# Designing a minibinder for a HEPN domain-containing protein

The target is a HEPN domain-containing protein from Alphaproteobacteria.

Target sequence: MVAVADEYRLSASLLLRNGRPREPRSRAPFRMVAIHAVELYLNAFLLHSGHAAGQVRGLQHNLAARADLACEFGLSLRKRTREHLHAMARSREFLITRYVPSGTSLSEINRLQATLAEVAQKVSAAI

Starting binder: NKEESILELALKVAAATVLAALVASKEGTKKIRKKLKAFMMGDPPDEELYEILKEKLRKIIENPENYSELMVERAKDLLKFAEEGQEEWRKKN

Here is the predicted structure of the unmutated complex.
């Protein structure tokens, strides 16, 4: 499970390098793949901690619920990382806006990179 | 024009999604991967690109146990954009 998440994380890195600095929308591919990788890491942790695959799938697209459950079962995420996962879960109203965010700032990209890196490191260490 | 349409950007997101999935599953020929990458870098779309996108997005949708739920839901929306894009492309070519 983590090996597949690692491949998506590597792909996200490459996509970010191919983004164009003055075109915020050019980072939409990075966001899609990076968020997918984060979810896969959280799923891997939940499965490893004993949750059934059906239970994990029952959380749907809720990164906040996944993060909260993972932390309940021992995943040690920083407060700002948990807050970021909750913020991303709240912004589900329009699918295309998640992939085509107008005005995506460099600080938002950096936050996602940090969140993905932390989740990847801590999940990999715990399993 | 100066700004990509929502359709054009969705197609680039679709190409990135498909490419990442192919790499992660160790599937897809070098030709297919190169074509997806070239489109993301600015090459114009063609019939073959649209067929690749539709086929690979359908496989994600049809095999949901192999992907995050986010990926599956996004693949459904991206498939609609790929179908729309192909229809628009055919009208012009």
């Amino acid at each position: 499970m983590v090996a597949v998440a690692d491949e998506y994380r590597l792909s996200a890195s490459l996509l970010l390098r191919n983004g164009r600095p003055r075109e915020p929308r050019s980072r939409a591919p990075f966001r899609m793949v990076a968020i997918h990788a984060v979810e896969l890491y959280l799923n891997a942790f939940l499965l490893h901690s004993g949750h059934a695959a059906g239970q994990v799938r029952g959380l749907q697209h809720n990164l906040a619920a996944r993060a909260d459950l993972a932390c309940e079962f021992g995943l040690s995420l920083r407060k700002r990382t948990r807050e970021h996962l909750h913020a991303m879960a709240r912004s589900r109203e329009f699918l295309i806006t998640r992939y085509v965010p107008s005005g995506t700032s460099l600080s938002e990209i950096n936050r996602l990179q940090a969140t993905l890196a932390e989740v990847a490191q801590k999940v990999s260490a715990a399993i | 024009n100066k700004e990509e349409s929502i359709l054009e950007l969705a197609l680039k997101v679709a190409a990135a999604t498909v490419l990442a999935a192919l790499v992660a599953s160790k599937e897809g020929t070098k030709k297919i991967r190169k074509k997806l990458k070239a489109f993301m870098m600015g090459d114009p779309p063609d019939e073959e690109l649209y067929e690749i996108l539709k086929e690979k997005l359908r496989k994600i949708i049809e095999n949901p146990e192999n992907y995050s739920e986010l990926m599956v839901e996004r693949a459904k929306d991206l498939l609609k954009f790929a179908e729309e894009g192909q229809e628009e492309w055919r009208k012009k070519n």

Every structure and binding effect described here is predicted by computation rather than measured.

## Helices 1 and 2

Binder L9, in helix 1, rests against target R25 and V100. What is L9→Y likely to do to binding?

Prediction: Likely diminish it. The mutant has no reliable placement on the target, perhaps because tyrosine's rigid ring cannot fit where leucine does. The starting design remains the running best.

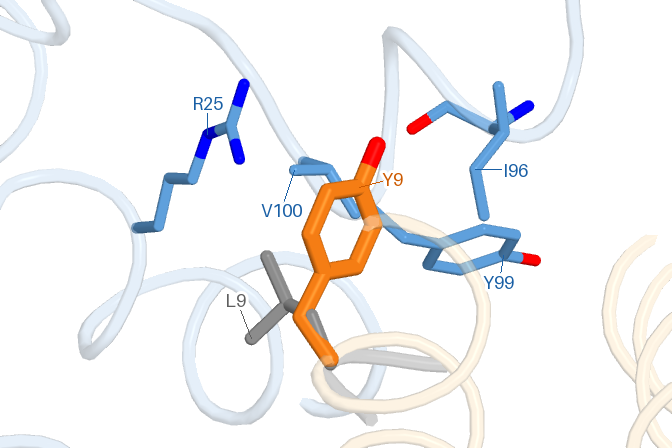
L9→Y is overlaid on the earlier pose near target R25 and V100, with the old side chain gray, the new one orange and target residues blue. In every panel, a dashed line is a polar contact in that particular model; only those that persist from model to model count as bonds in the text.

Binder M41, in helix 2, lies against target N18. Suppose someone swaps in M41→D. Would that be a predicted upgrade for binding?

Prediction: Yes, an upgrade, and this mutant becomes the running best. D41 makes no lasting contact with the target, so the contacts do not explain the gain. A short, charged side chain may suit this polar spot better than greasy methionine.

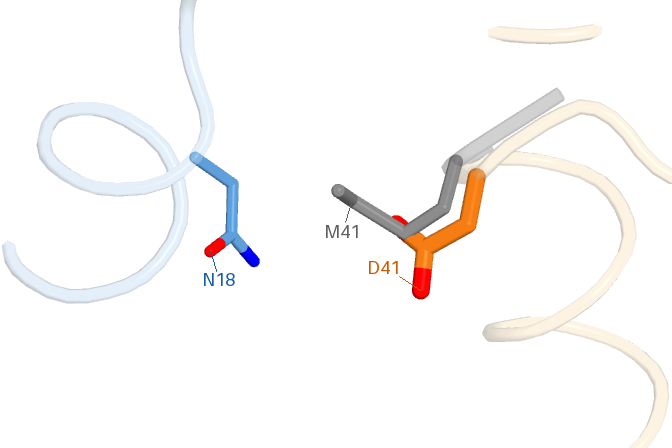
M41→D is shown beside target N18.

In the new running best, binder L9 touches target R25 and A28. What happens to predicted binding in the L9→F mutant?

Prediction: It likely goes down sharply, and the binder's position becomes uncertain. Phenylalanine lacks tyrosine's hydroxyl, so the bulky ring they share is the probable problem.

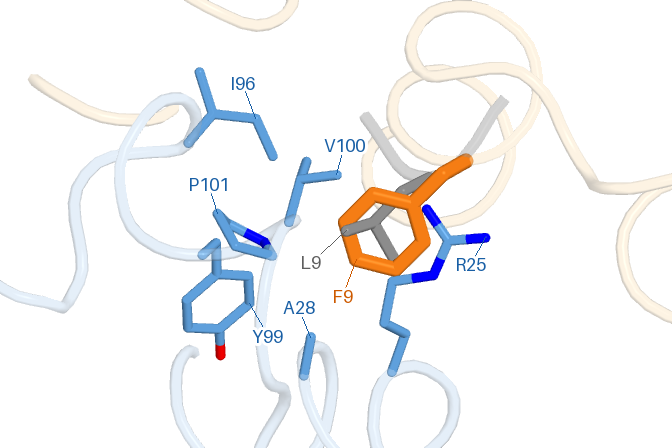
L9→F is shown with target R25, A28, I96 and V100.

Binder A21, in helix 1, only grazes target Y8. Is A21→V likely to strengthen binding?

Prediction: No, it probably weakens it greatly. No convincing complex emerges. Valine branches close to the backbone and favors helices less than alanine does, so it may disturb the binder's own structure.

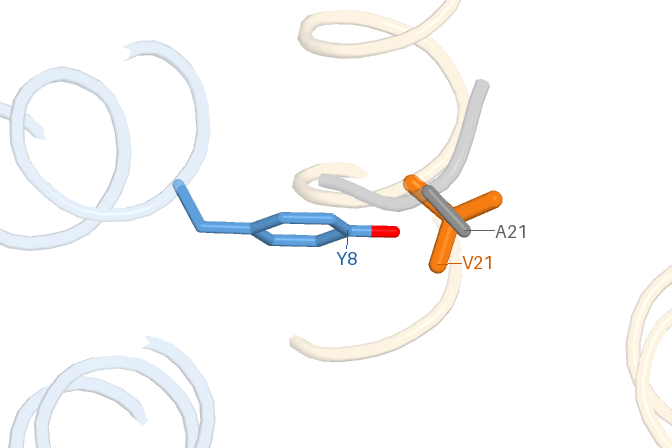
A21→V is shown near target Y8.

Its neighbor, binder A20, nestles against target Y8 and V33. What impact is A20→V expected to have on binding strength?

Prediction: Binding strength decreases steeply, and the mutant finds no dependable fit. The helices seem to approach so closely here that valine's extra methyl groups would push them apart.

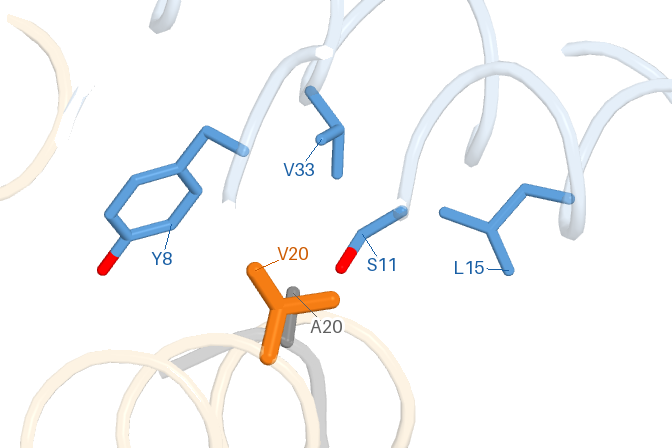
A20→V is shown among target Y8, S11, L15 and V33.

Binder E4, near the start of helix 1, hydrogen-bonds to target R25 through its backbone. Does E4→Y give better predicted affinity than the running best has?

Prediction: No, much poorer affinity, with no trustworthy pose. Tyrosine could make the same backbone bond, so that contact explains little. Losing a negative charge near the target's arginines may be the cost.

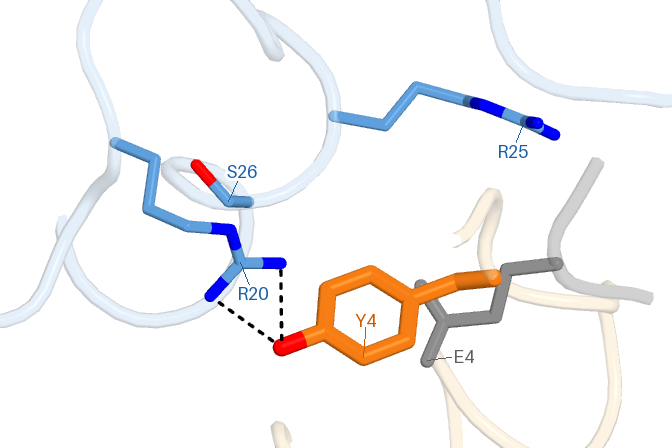
E4→Y is shown with target R20, R25 and S26.

Binder A16, midway along helix 1, sits against target L15 and P29. What is A16→E likely to do to binding?

Prediction: Likely diminish it severely. The model cannot settle on a complex. Glutamate would probably crowd this nonpolar patch and bury a charge without a partner.

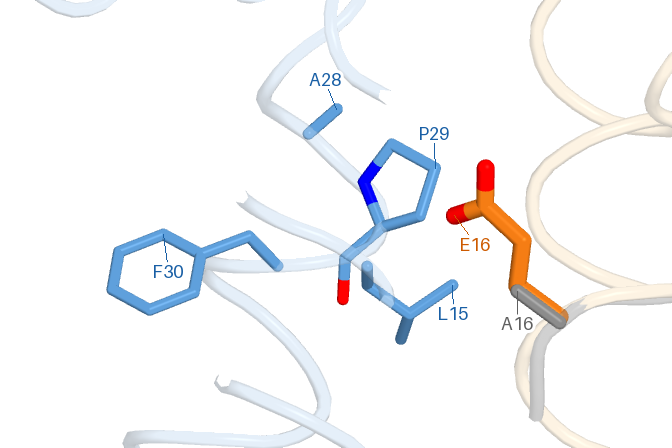
A16→E is overlaid on the earlier pose near target L15, A28, P29 and F30.

## Helix 4 and the face of helix 1

Binder R74, in helix 4, leans on target M32 and L95. Would swapping in R74→M be a predicted upgrade?

Prediction: No, a major downgrade. M74 keeps the contact with target M32 and trades L95 for I96, while binder M71 loses touch with target Y8. Since nonpolar contact survives, arginine's charged, hydrogen-bonding tip may be what methionine fails to replace.

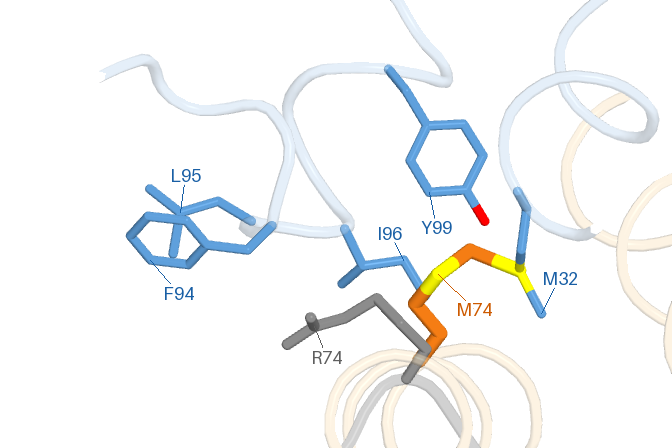
R74→M is shown with target M32, F94, L95 and I96.

Binder A24, late in helix 1, touches target Y8. What happens to predicted binding with A24→F?

Prediction: It likely drops a long way. F24 meets target V4 instead. Binder V23 gains contact with target E7, and binder L70 and E73 with target H61, but binder V13, A16 and A20 lose target A28, P29 and V33, respectively. The ring seems to pry helix 1 from its seat, and the new contacts do not compensate.

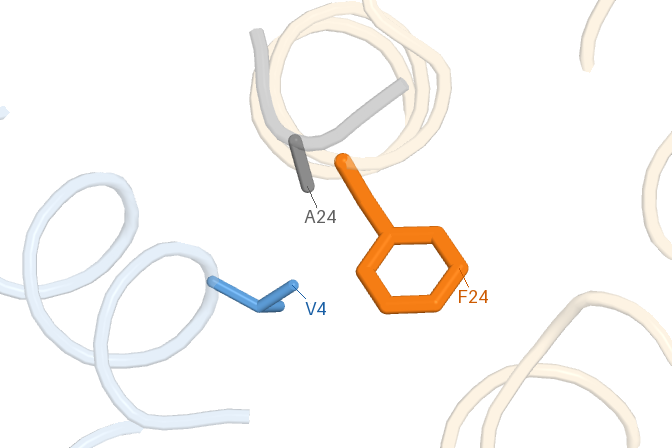
A24→F is shown near target V4, with the old binder overlaid on the new pose.

Binder A20 still adjoins target Y8 and V33. Is A20→M likely to strengthen binding?

Prediction: No, it probably weakens it drastically, leaving the pose unresolved. Methionine is flexible and comfortable in helices, yet fares badly as valine does, which points to a simple lack of room.

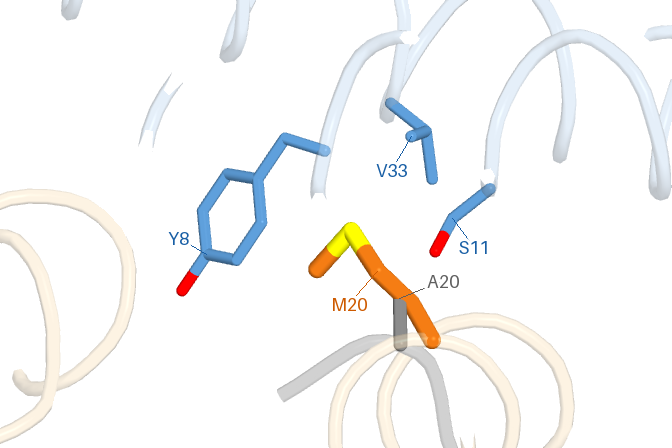
A20→M is shown among target Y8, S11 and V33.

Binder K12, in helix 1, holds its positive charge close to target R20, also positive. What is the expected impact of K12→M on binding strength?

Prediction: Binding strength decreases sharply, and no credible arrangement is found. Removing an apparent repulsion looks helpful, so the contacts do not account for this. Lysine's charged end may be useful for facing water or stabilizing the binder.

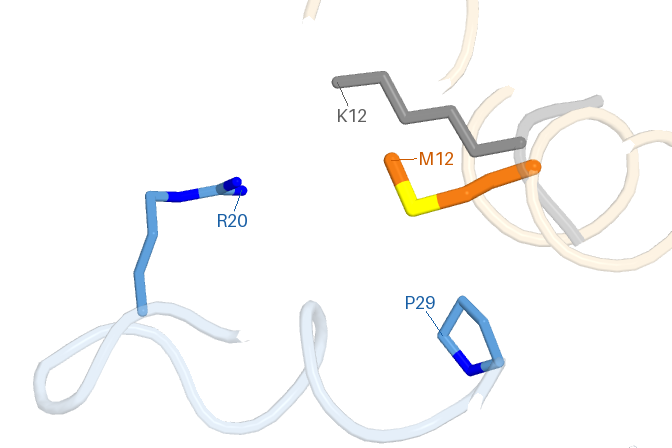
K12→M is shown with target R20 and P29.

Binder A21 has only its glancing contact with target Y8. Does A21→G give better predicted affinity than the running best has?

Prediction: No, poorer affinity. G21 has no stable target contact. Binder S5, V23 and M40 pick up target R25, E7 and L15, respectively, while binder V13, A16 and A20 lose target A28, P29 and V33. Glycine, like valine, forms helices less readily than alanine, so this position may chiefly support the binder's shape.

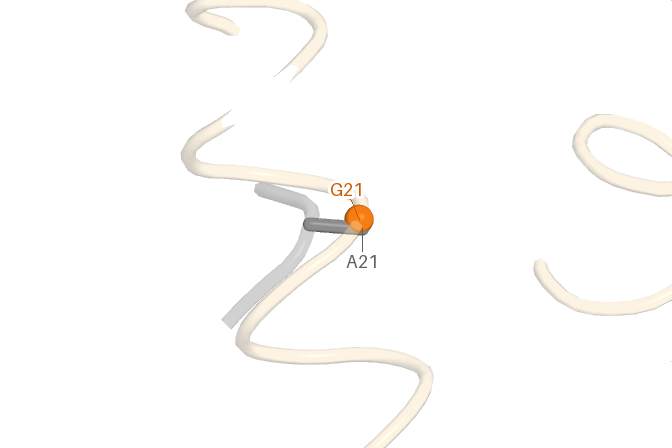
A21→G is shown with the old binder overlaid on the new pose and no target residue close enough to draw.

Binder A10, in helix 1, just brushes target I96. What is A10→R likely to do to binding?

Prediction: Likely diminish it greatly. The mutant lacks a well-defined place on the target. A long, charged side chain probably has too little room beside the nonpolar target I96.

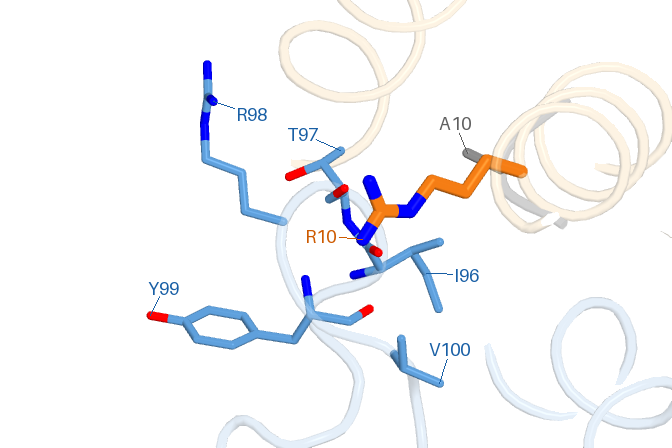
A10→R is overlaid on the earlier pose beside target I96 through V100.

## The start of helix 4

Binder E69 forms a salt bridge with target R66 and touches target R57 and Q60. It also hydrogen-bonds to the backbone of target Q60 and, through its own backbone, to target E39. Suppose someone swaps in E69→K. Is that a predicted upgrade?

Prediction: No, a steep downgrade, with no reliable pose. Reversing the charge presumably replaces attraction to the target's arginines with repulsion.

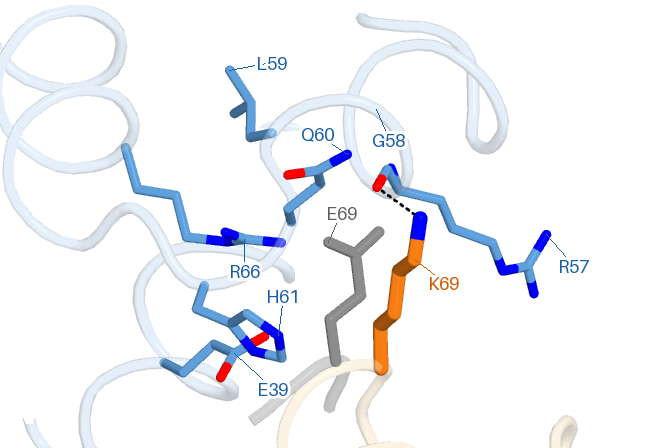
E69→K is shown with target E39, R57, Q60, H61 and R66.

Binder M71 lies against target Y8 and H36. What happens to predicted binding in the M71→E mutant?

Prediction: It likely goes up, making this the running best. E71 keeps only the contact with target H36, and the binder shifts. Binder L9 gains target P29, and binder K12 gains target L15 and P29. Binder V13 loses target A28, and binder A16 loses target L15 and P29. Glutamate may suit the polar histidine, though the benefit could equally come from the repositioning.

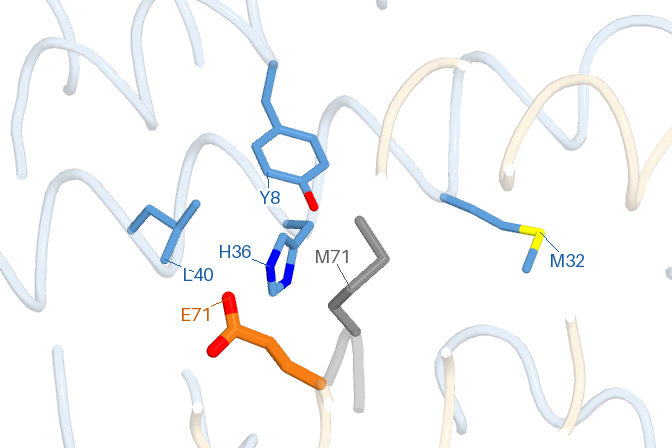
M71→E is shown with target Y8, M32, H36 and L40.

## Polar positions in helices 1 and 2

Binder T17, in helix 1, makes only faint contact with target Y8. Is T17→L likely to strengthen binding?

Prediction: No, it probably weakens it a great deal. L17 still only skims target Y8, and binder D77 gains a salt bridge with target R98. These contacts leave the decline unexplained, though leucine's bulk could strain the binder's own packing.

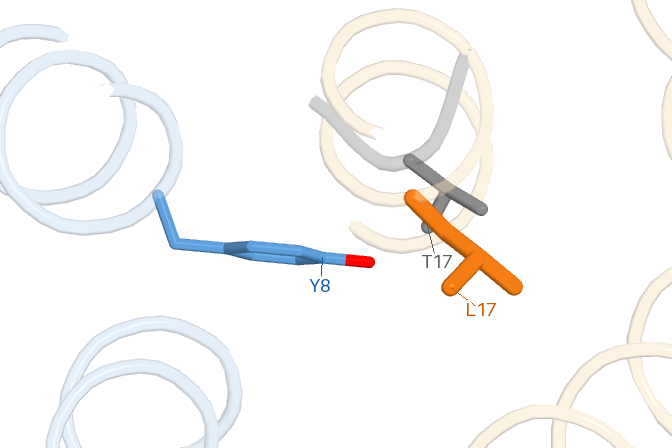
T17→L is shown near target Y8.

Binder K37, in helix 2, rests on target L14. What impact is K37→F expected to have on binding strength?

Prediction: Binding strength decreases heavily, and the docking becomes uncertain. Lysine can lay its flexible carbon chain against leucine while keeping its charge in water, which a rigid ring probably cannot imitate.

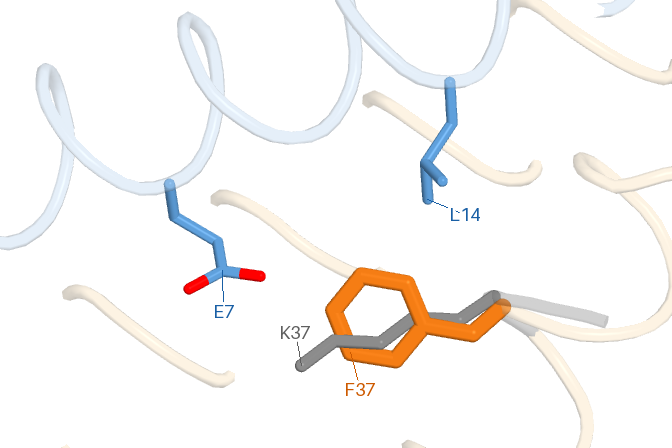
K37→F is overlaid on the earlier pose near target E7 and L14.

Binder S5, early in helix 1, scarcely reaches target R25. Does S5→E give better predicted affinity than the running best has?

Prediction: Yes, better affinity, and the mutation is carried forward. E5 lies along target R25 and forms a salt bridge with it. Binder L9 gains target A28 and M32, while binder V13 loses target P29. Glutamate's reach and negative charge plausibly anchor this end of the helix.

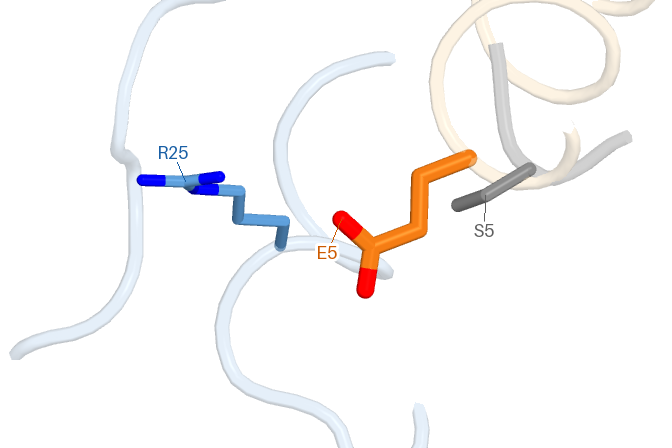
S5→E is shown beside target R25.

Binder K12 now sits against target L15 and P29. What is K12→A likely to do to binding?

Prediction: Likely diminish it sharply, with no convincing complex. Alanine is probably too short to keep those contacts. Methionine's earlier result suggests that length alone is not enough and that the charged end matters too.

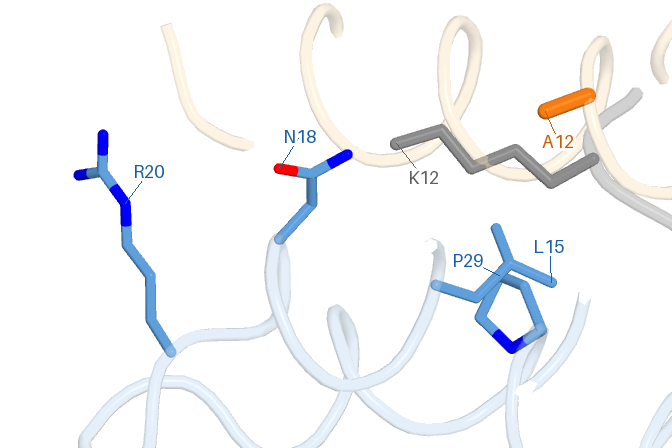
K12→A is shown with target L15, N18, R20 and P29.

## The whole interface

The best design overall combines M41→D, M71→E and S5→E. It is predicted to bind far better than the starting design, and its interface is modelled with confidence.

Final binder: NKEEEILELALKVAAATVLAALVASKEGTKKIRKKLKAFMDGDPPDEELYEILKEKLRKIIENPENYSELEVERAKDLLKFAEEGQEEWRKKN

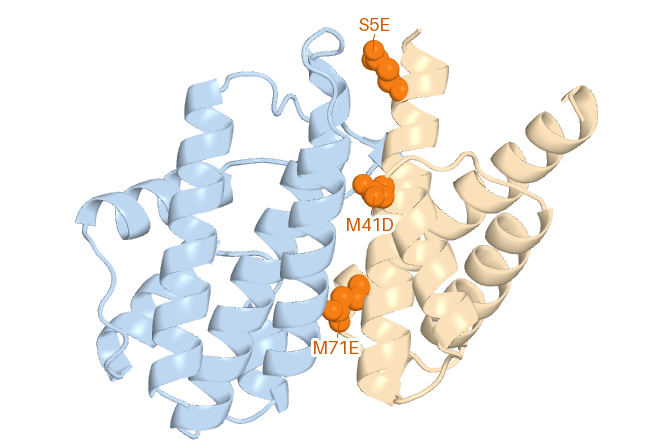
The final complex shows the target in pale blue and the binder in pale orange, with the changed side chains as orange spheres.

The predictions favor a close-fitting, largely nonpolar face on helix 1. Binder L9 meets target A28, P29, M32 and I96, and binder V13 meets target M32. Binder A10, A16 and A20 fit against target I96, V33 and Y8, respectively. Alanine is preferred over every replacement tried at binder positions 10, 16, 20, 21 and 24, as is threonine over leucine at 17.

Around that face, the predictions favor acidic side chains near the target's arginines. In the final model, binder E5 pairs with target R25, binder E8 with target R20, and binder D41 with target R17. Binder E71 lies against target H36. Binder E4 and E69 also seem worth keeping, although neither makes a notable contact in the final pose.

Long, positive side chains are favored at binder K12, against target L15 and P29; at binder K37, against target L14; and at binder R74, which hydrogen-bonds to the backbone of target F94. Binder L70, E73, D77, L78 and F81 also engage the target's F94 to T97 stretch, and binder M40 covers target S11, L14 and L15, but these positions are untested.

The changes to avoid, going by the predictions, are aromatic rings at binder positions 4, 9, 24 and 37, extra bulk or charge at the close-fitting alanines, glycine at 21, charge reversal at 69, and nonpolar replacements for the binder's contacting lysines and arginine.